# Designing a minibinder against a WhiB family regulator

The target is a WhiB family transcriptional regulator from Mycobacteriaceae: MKTLPKNWRDDAVCFYLPEEGKEHFTSEDGWGKARAHCKKCPVIEECLLDAVRSEIPGEERYGTRGGLSANARTQKFG

The starting binder has 76 residues: MSAQEKIIKLAQEIVEKNPEKAPRLAAHVEENIREVERMIREAAAAGASPERLERLRRKLRFLKRLLEVLRRMAPS

The predicted pose of the binder on its target:
């Protein structure tokens, strides 16, 4: 099913990175480089909201989203 | 402050800074609700543990509350 015609992902910096850049977002070793991209992202807050509203507390989280590592999101949002 | 309250506050802060974003955020939450409803049906059909089903149902209740907040903040 197609996503909505307009959503925050169309404006997200990480969506347009090459595969090497995108891989920083899914590894714990890459969170520093991922965060540097997030600091330039016009939709960083929307990205964080998407992650924390969609993640299920008590279940595993992955990657750096909205400028926060998985561990940081767990500590901050449960 | 609870995790759910922190998430609601994040959403409110986004909309307070840029009220025009409220309808788009609400639409995303509506899709998320449909996704979680689907997850509950699939998990129940697959015999998922009561603990997993309760986590999913709690998520669904939270998303409905978040949607209400976003709709109340949308400009009329």

The site centers on a target helix running through E45, L49 and R53, flanked by the I56–E59 loop, the N-terminal loop and F77. The binder meets it with three helices. All structures and binding outcomes here are computed, not measured. Each mutant is made from and compared with the reference, the best design so far.

## Mutant 1

With A to Y at position 11, H to W at 28 and K to Q at 59, is predicted binding better, worse or the same?

Result: The same, roughly. Y11 adds hydrogen bonds to the target backbone, and W28 nestles against target W8, L49 and R53. Q59, however, loses the lysine's contacts with target V52, E55 and I56, and the pose shifts. Gains and losses may cancel.

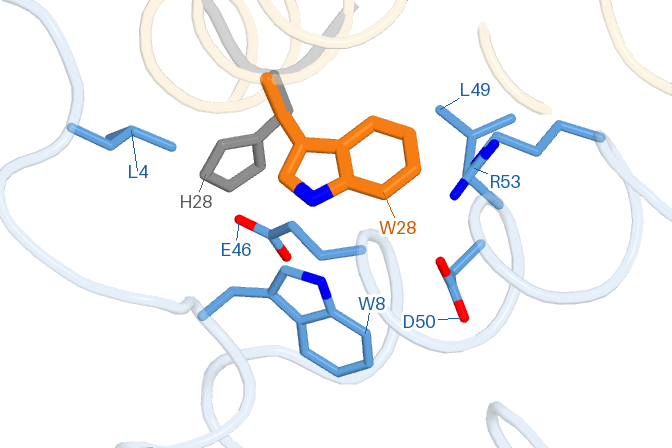
H to W at 28 near target W8, L49 and R53, with the old binder laid onto the new pose (old side chain gray, new orange, target blue). In every panel, a dashed line is a polar contact in that particular model; only those that persist from model to model count as bonds in the text.

## Mutant 2

Is predicted binding enhanced by I to L at position 7, H to W at 28 and R to H at 55?

Result: No, diminished. No reliable pose emerges. In the reference, I7 rests on target V52 and F77, and R55 forms a salt bridge with target E59 that histidine is unlikely to keep. No edit can be blamed individually.

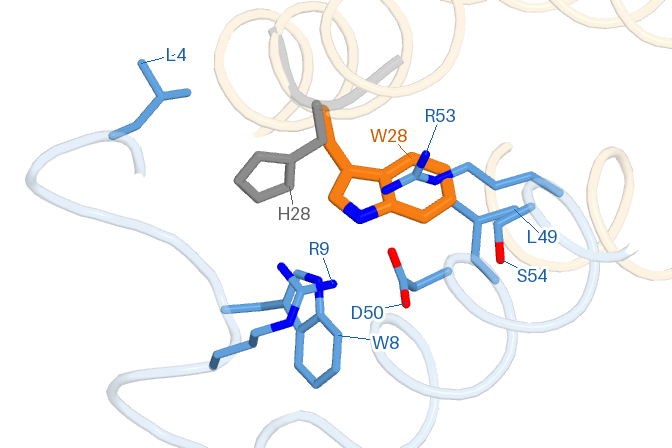
H to W at 28, laid onto the reference pose near target W8, D50 and R53.

## Mutant 3

Should we expect improvement from K to W at position 6 and I to K at 14?

Result: No, expect a steep decline. The complex becomes uncertain. Tryptophan may forfeit K6's hydrogen bond to the target K76 backbone, while K14 puts a charge where isoleucine covered target L49.

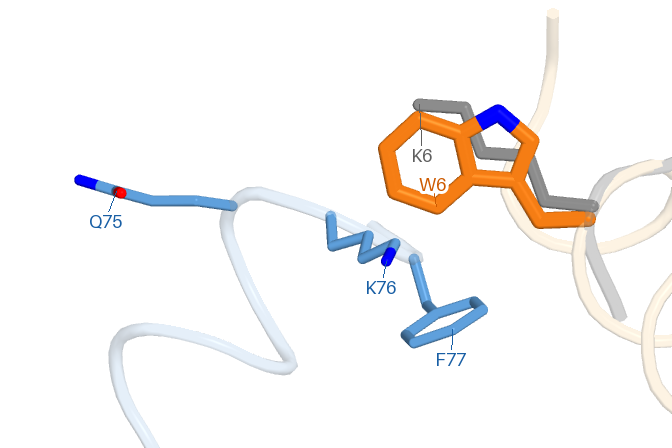
K to W at 6, laid onto the reference pose beside target K76 and F77.

## Mutant 4

How does predicted binding compare after I to F at position 7 and N to V at 32?

Result: Much worse, with no dependable pose. Phenylalanine may crowd target V52 and F77, and valine cannot reproduce N32's hydrogen bond to target R53.

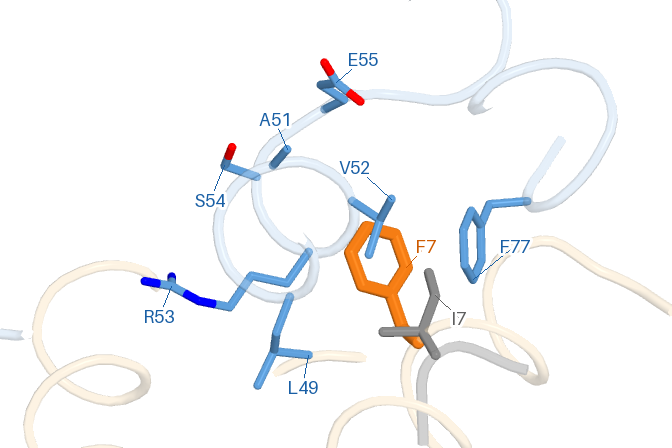
I to F at 7, laid onto the reference pose near target V52 and F77.

## Mutant 5

Do A to L at position 3 and L to F at 25 enhance predicted binding?

Result: No, it is greatly diminished. The binder's placement becomes doubtful. A3 touches target F77 and L25 touches target L49, so either enlargement could overfill a snug contact.

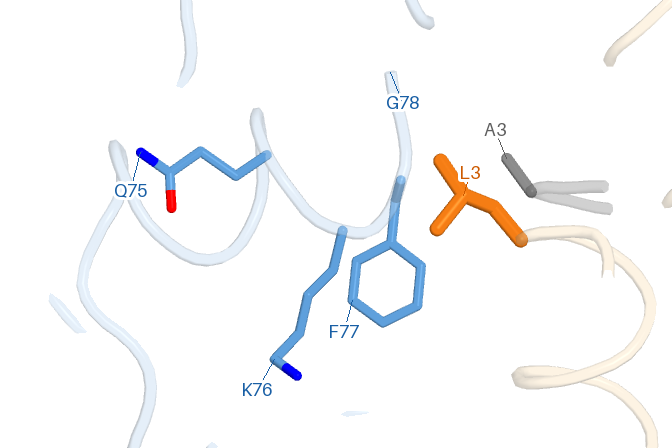
A to L at 3, near target K76 and F77.

## Mutant 6

If we introduce K to W at position 59, should the binder improve?

Result: No, expect no meaningful change. The ring lies against target R53, I56 and P57 and keeps the hydrogen bond to R53's backbone. Those to target V52 and E55 disappear, as does binder R55's packing, perhaps offsetting the gain.

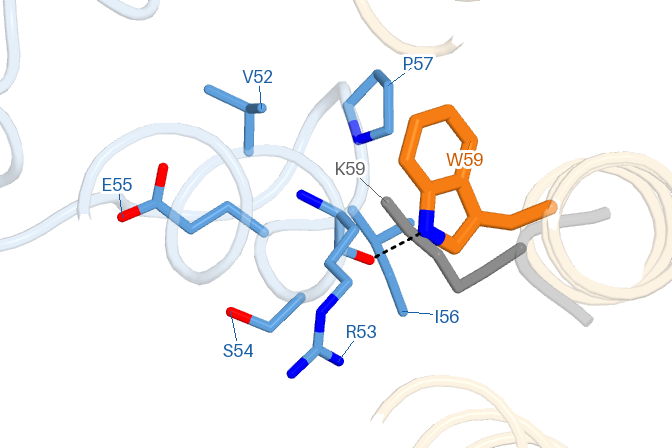
K to W at 59, beside target R53, I56 and P57.

## Mutant 7

Is N to K at position 32 predicted to be better, worse or the same?

Result: Far worse. This edit alone leaves no trustworthy pose. A neutral hydrogen-bond partner of target R53 becomes positive, and probably repels the arginine.

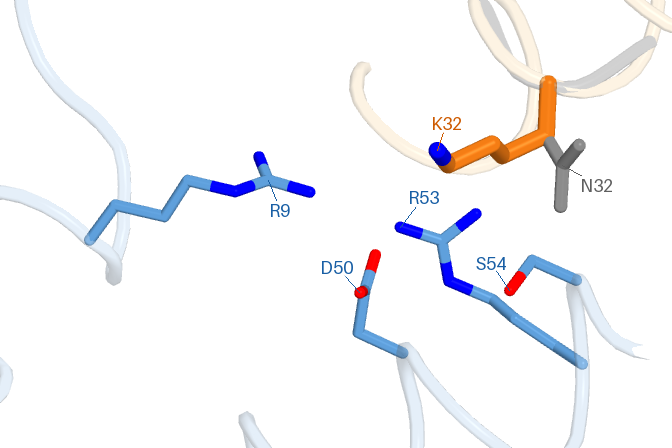
N to K at 32, laid onto the reference pose near target R9 and R53.

## Mutant 8

Is predicted binding enhanced by R to K at position 24, L to E at 56 and L to K at 66?

Result: No, sharply diminished, without a convincing complex. R24 touched target K6, while the leucines lay against target I56 and R53. Making those nonpolar contacts charged is a plausible, but unisolated, cause.

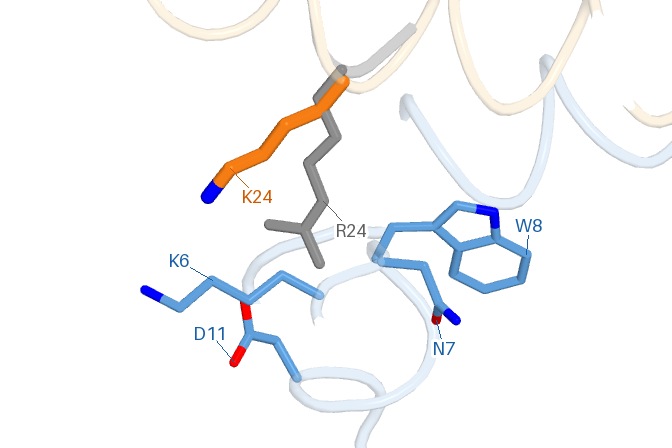
R to K at 24, laid onto the reference pose near target K6 and N7.

## Mutant 9

Should we expect improvement from E to R at position 13?

Result: Yes, improvement expected. Glutamate had no stable contact, whereas arginine forms a salt bridge with target E45, likely helping through charge complementarity. Elsewhere, binder R24 gains a hydrogen bond to target P5's backbone and K59 slips off target I56. This becomes the reference.

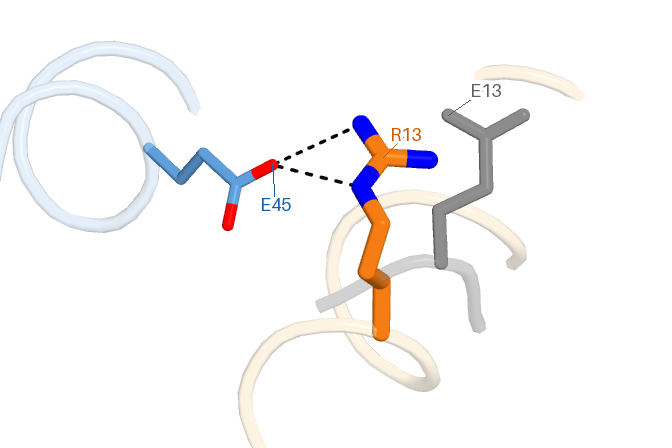
E to R at 13, beside target E45.

## Mutant 10

With P to V at position 23 and H to E at 28, is predicted binding better, worse or the same?

Result: Better. V23 reaches target P5, which proline did not steadily touch. Histidine only grazed the target, but E28 forms salt bridges with target R9 and R53, despite the like charge of nearby D50. Either edit may contribute, and both carry forward.

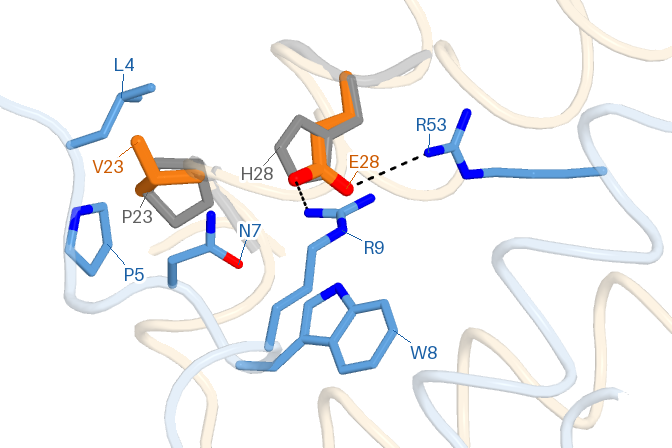
H to E at 28 and P to V at 23, near target P5, R9 and R53.

## Mutant 11

Do R to K at position 24, V to W at 29 and N to E at 32 enhance predicted binding?

Result: No, it is diminished. W29 gains packing on target L49 and R53, and E32 pairs with that arginine, but E28 loses its own bridge to it. K24 moves from target L4, P5 and N7 to K6. The new contacts seem to displace useful ones.

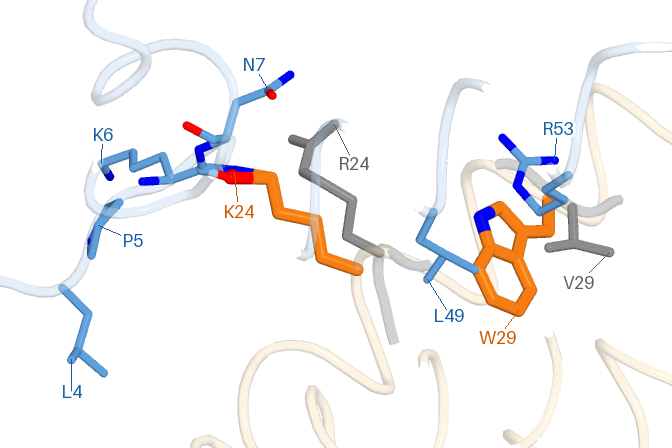
R to K at 24 and V to W at 29, near target P5, K6, L49 and R53.

## Mutant 12

If we introduce L to V at position 10 and R to F at 24, should the binder improve?

Result: No, expect little change. The shorter V10 retains target E45 but loses L48 and L49. F24 gives up target L4 and the hydrogen bond to P5 while reaching W8, which may compensate.

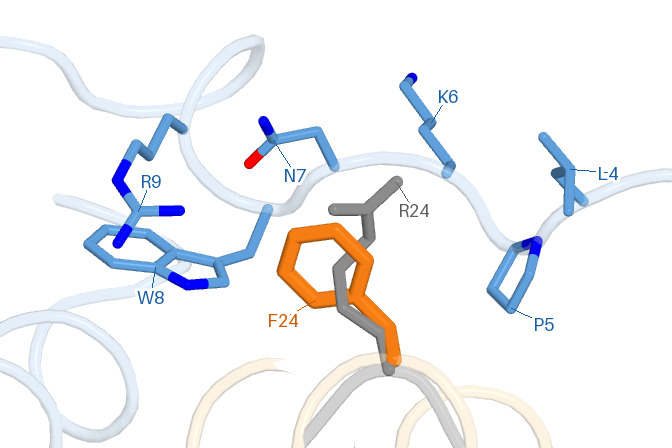
R to F at 24, near target P5, N7 and W8.

## Mutant 13

On the current reference, is K to W at position 59 predicted to be better, worse or the same?

Result: Better. Tryptophan again covers target R53, I56 and P57. Unlike in mutant 6, the lysine it replaces had already lost target I56, so the ring may add more. W59 joins the reference.

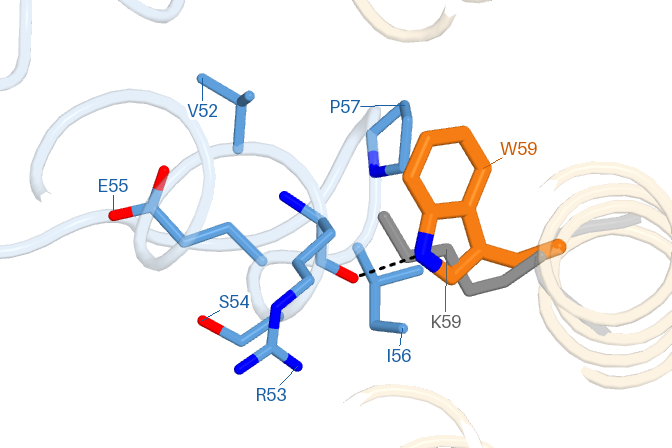
K to W at 59, alongside target R53, I56 and P57.

## Mutant 14

Is predicted binding enhanced by K to R at position 6 and A to L at 27?

Result: No, essentially unaltered. R6 preserves the lysine's contacts with target K76 and F77, adding some packing. Neither residue at 27 holds a lasting contact.

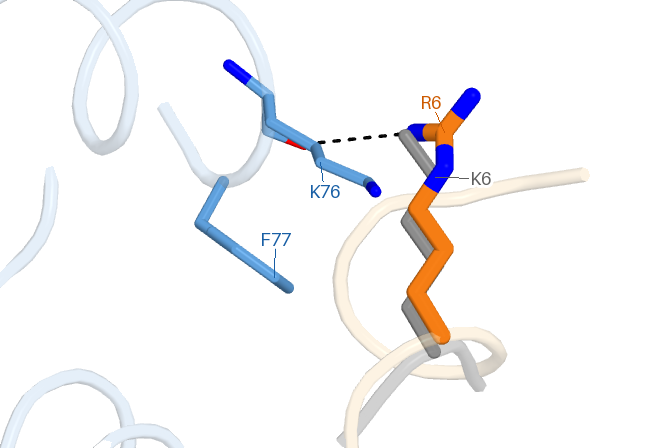
K to R at 6, beside target K76 and F77.

## Mutant 15

Should we expect improvement from N to L at position 32?

Result: No, expect a decline. Leucine rests on target R53 and S54 but cannot hydrogen-bond to the arginine. Every mutant replacing N32 has fared worse, suggesting that a small, neutral, polar group fits best.

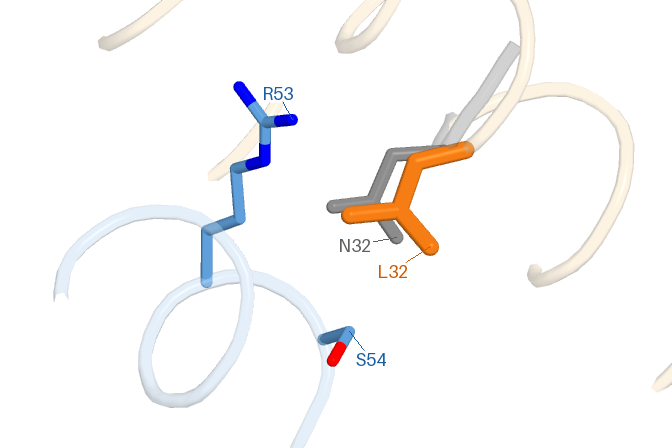
N to L at 32, beside target R53 and S54.

## Mutant 16

How does predicted binding compare after E to K at position 20, R to W at 52 and L to A at 66?

Result: Worse. W52 trades a salt bridge with target E59 for packing on I56 and E59, and binder L56 loses target I56. Positions 20 and 66 had only marginal contact, making 52 the likeliest, though unproven, cause.

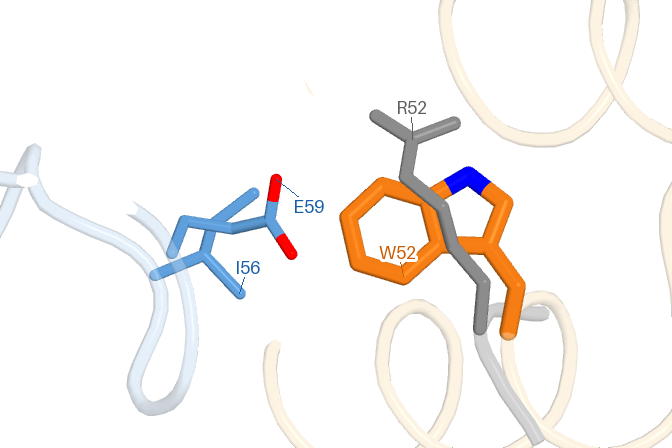
R to W at 52, near target I56 and E59.

## Mutant 17

Do A to L at position 27, W to Y at 59 and F to L at 62 enhance predicted binding?

Result: Yes, it is enhanced. Y59 keeps the aromatic packing and adds a hydrogen bond to target S54's backbone. L27 now reaches target L4, while position 62 has no stable contact before or after. The edits cannot be credited separately, and all are kept.

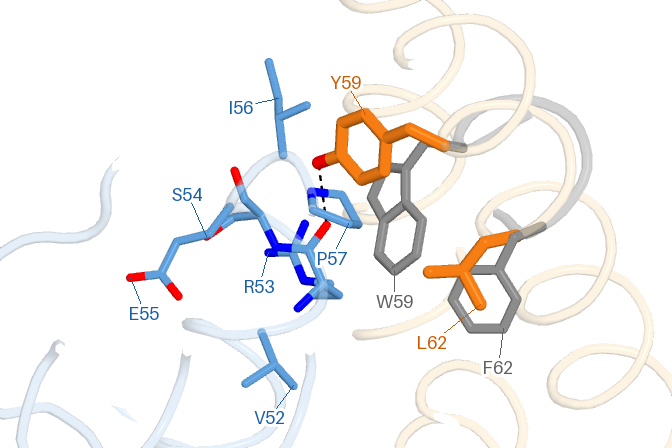
W to Y at 59 and F to L at 62, near target R53, S54, I56 and P57.

## What this target wants

Mutant 17 is the best design, predicted to bind far better than the start, with a confidently modelled interface: MSAQEKIIKLAQRIVEKNPEKAVRLALEVEENIREVERMIREAAAAGASPERLERLRRYLRLLKRLLEVLRRMAPS

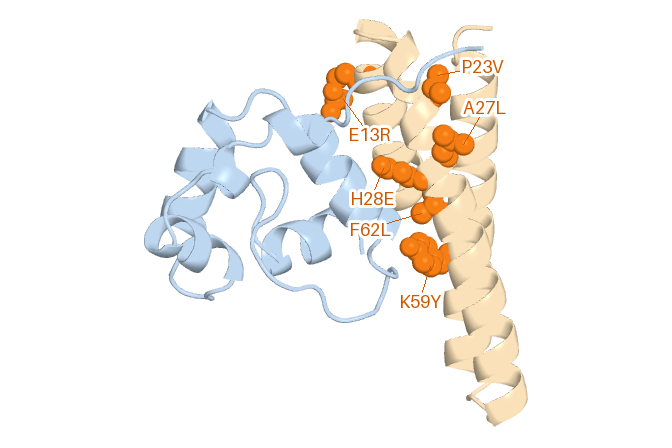
The final complex, with the target pale blue, the binder pale orange and changed side chains as orange spheres.

The predictions favor a nonpolar center, with binder A3, I7, L10, A11, I14 and L25 covering target L49, V52 and F77. Around it they favor matched charges: binder R13 and K17 for target E45, K21 for E46, and R52 and R55 for E59.

At target R53, they favor an acid at binder position 28, asparagine at 32 and an aromatic ring at 59 that also covers target I56 and P57. Binder V23, R24 and L27 hold the target's N-terminal loop, and lysine or arginine at 6 suits target K76 and F77.

The clearest thing to avoid is replacing N32, especially with lysine. Combined edits also caution against bulk at 3, 7 or 25, charge at 14 or 56, and losing the salt bridges to target E59.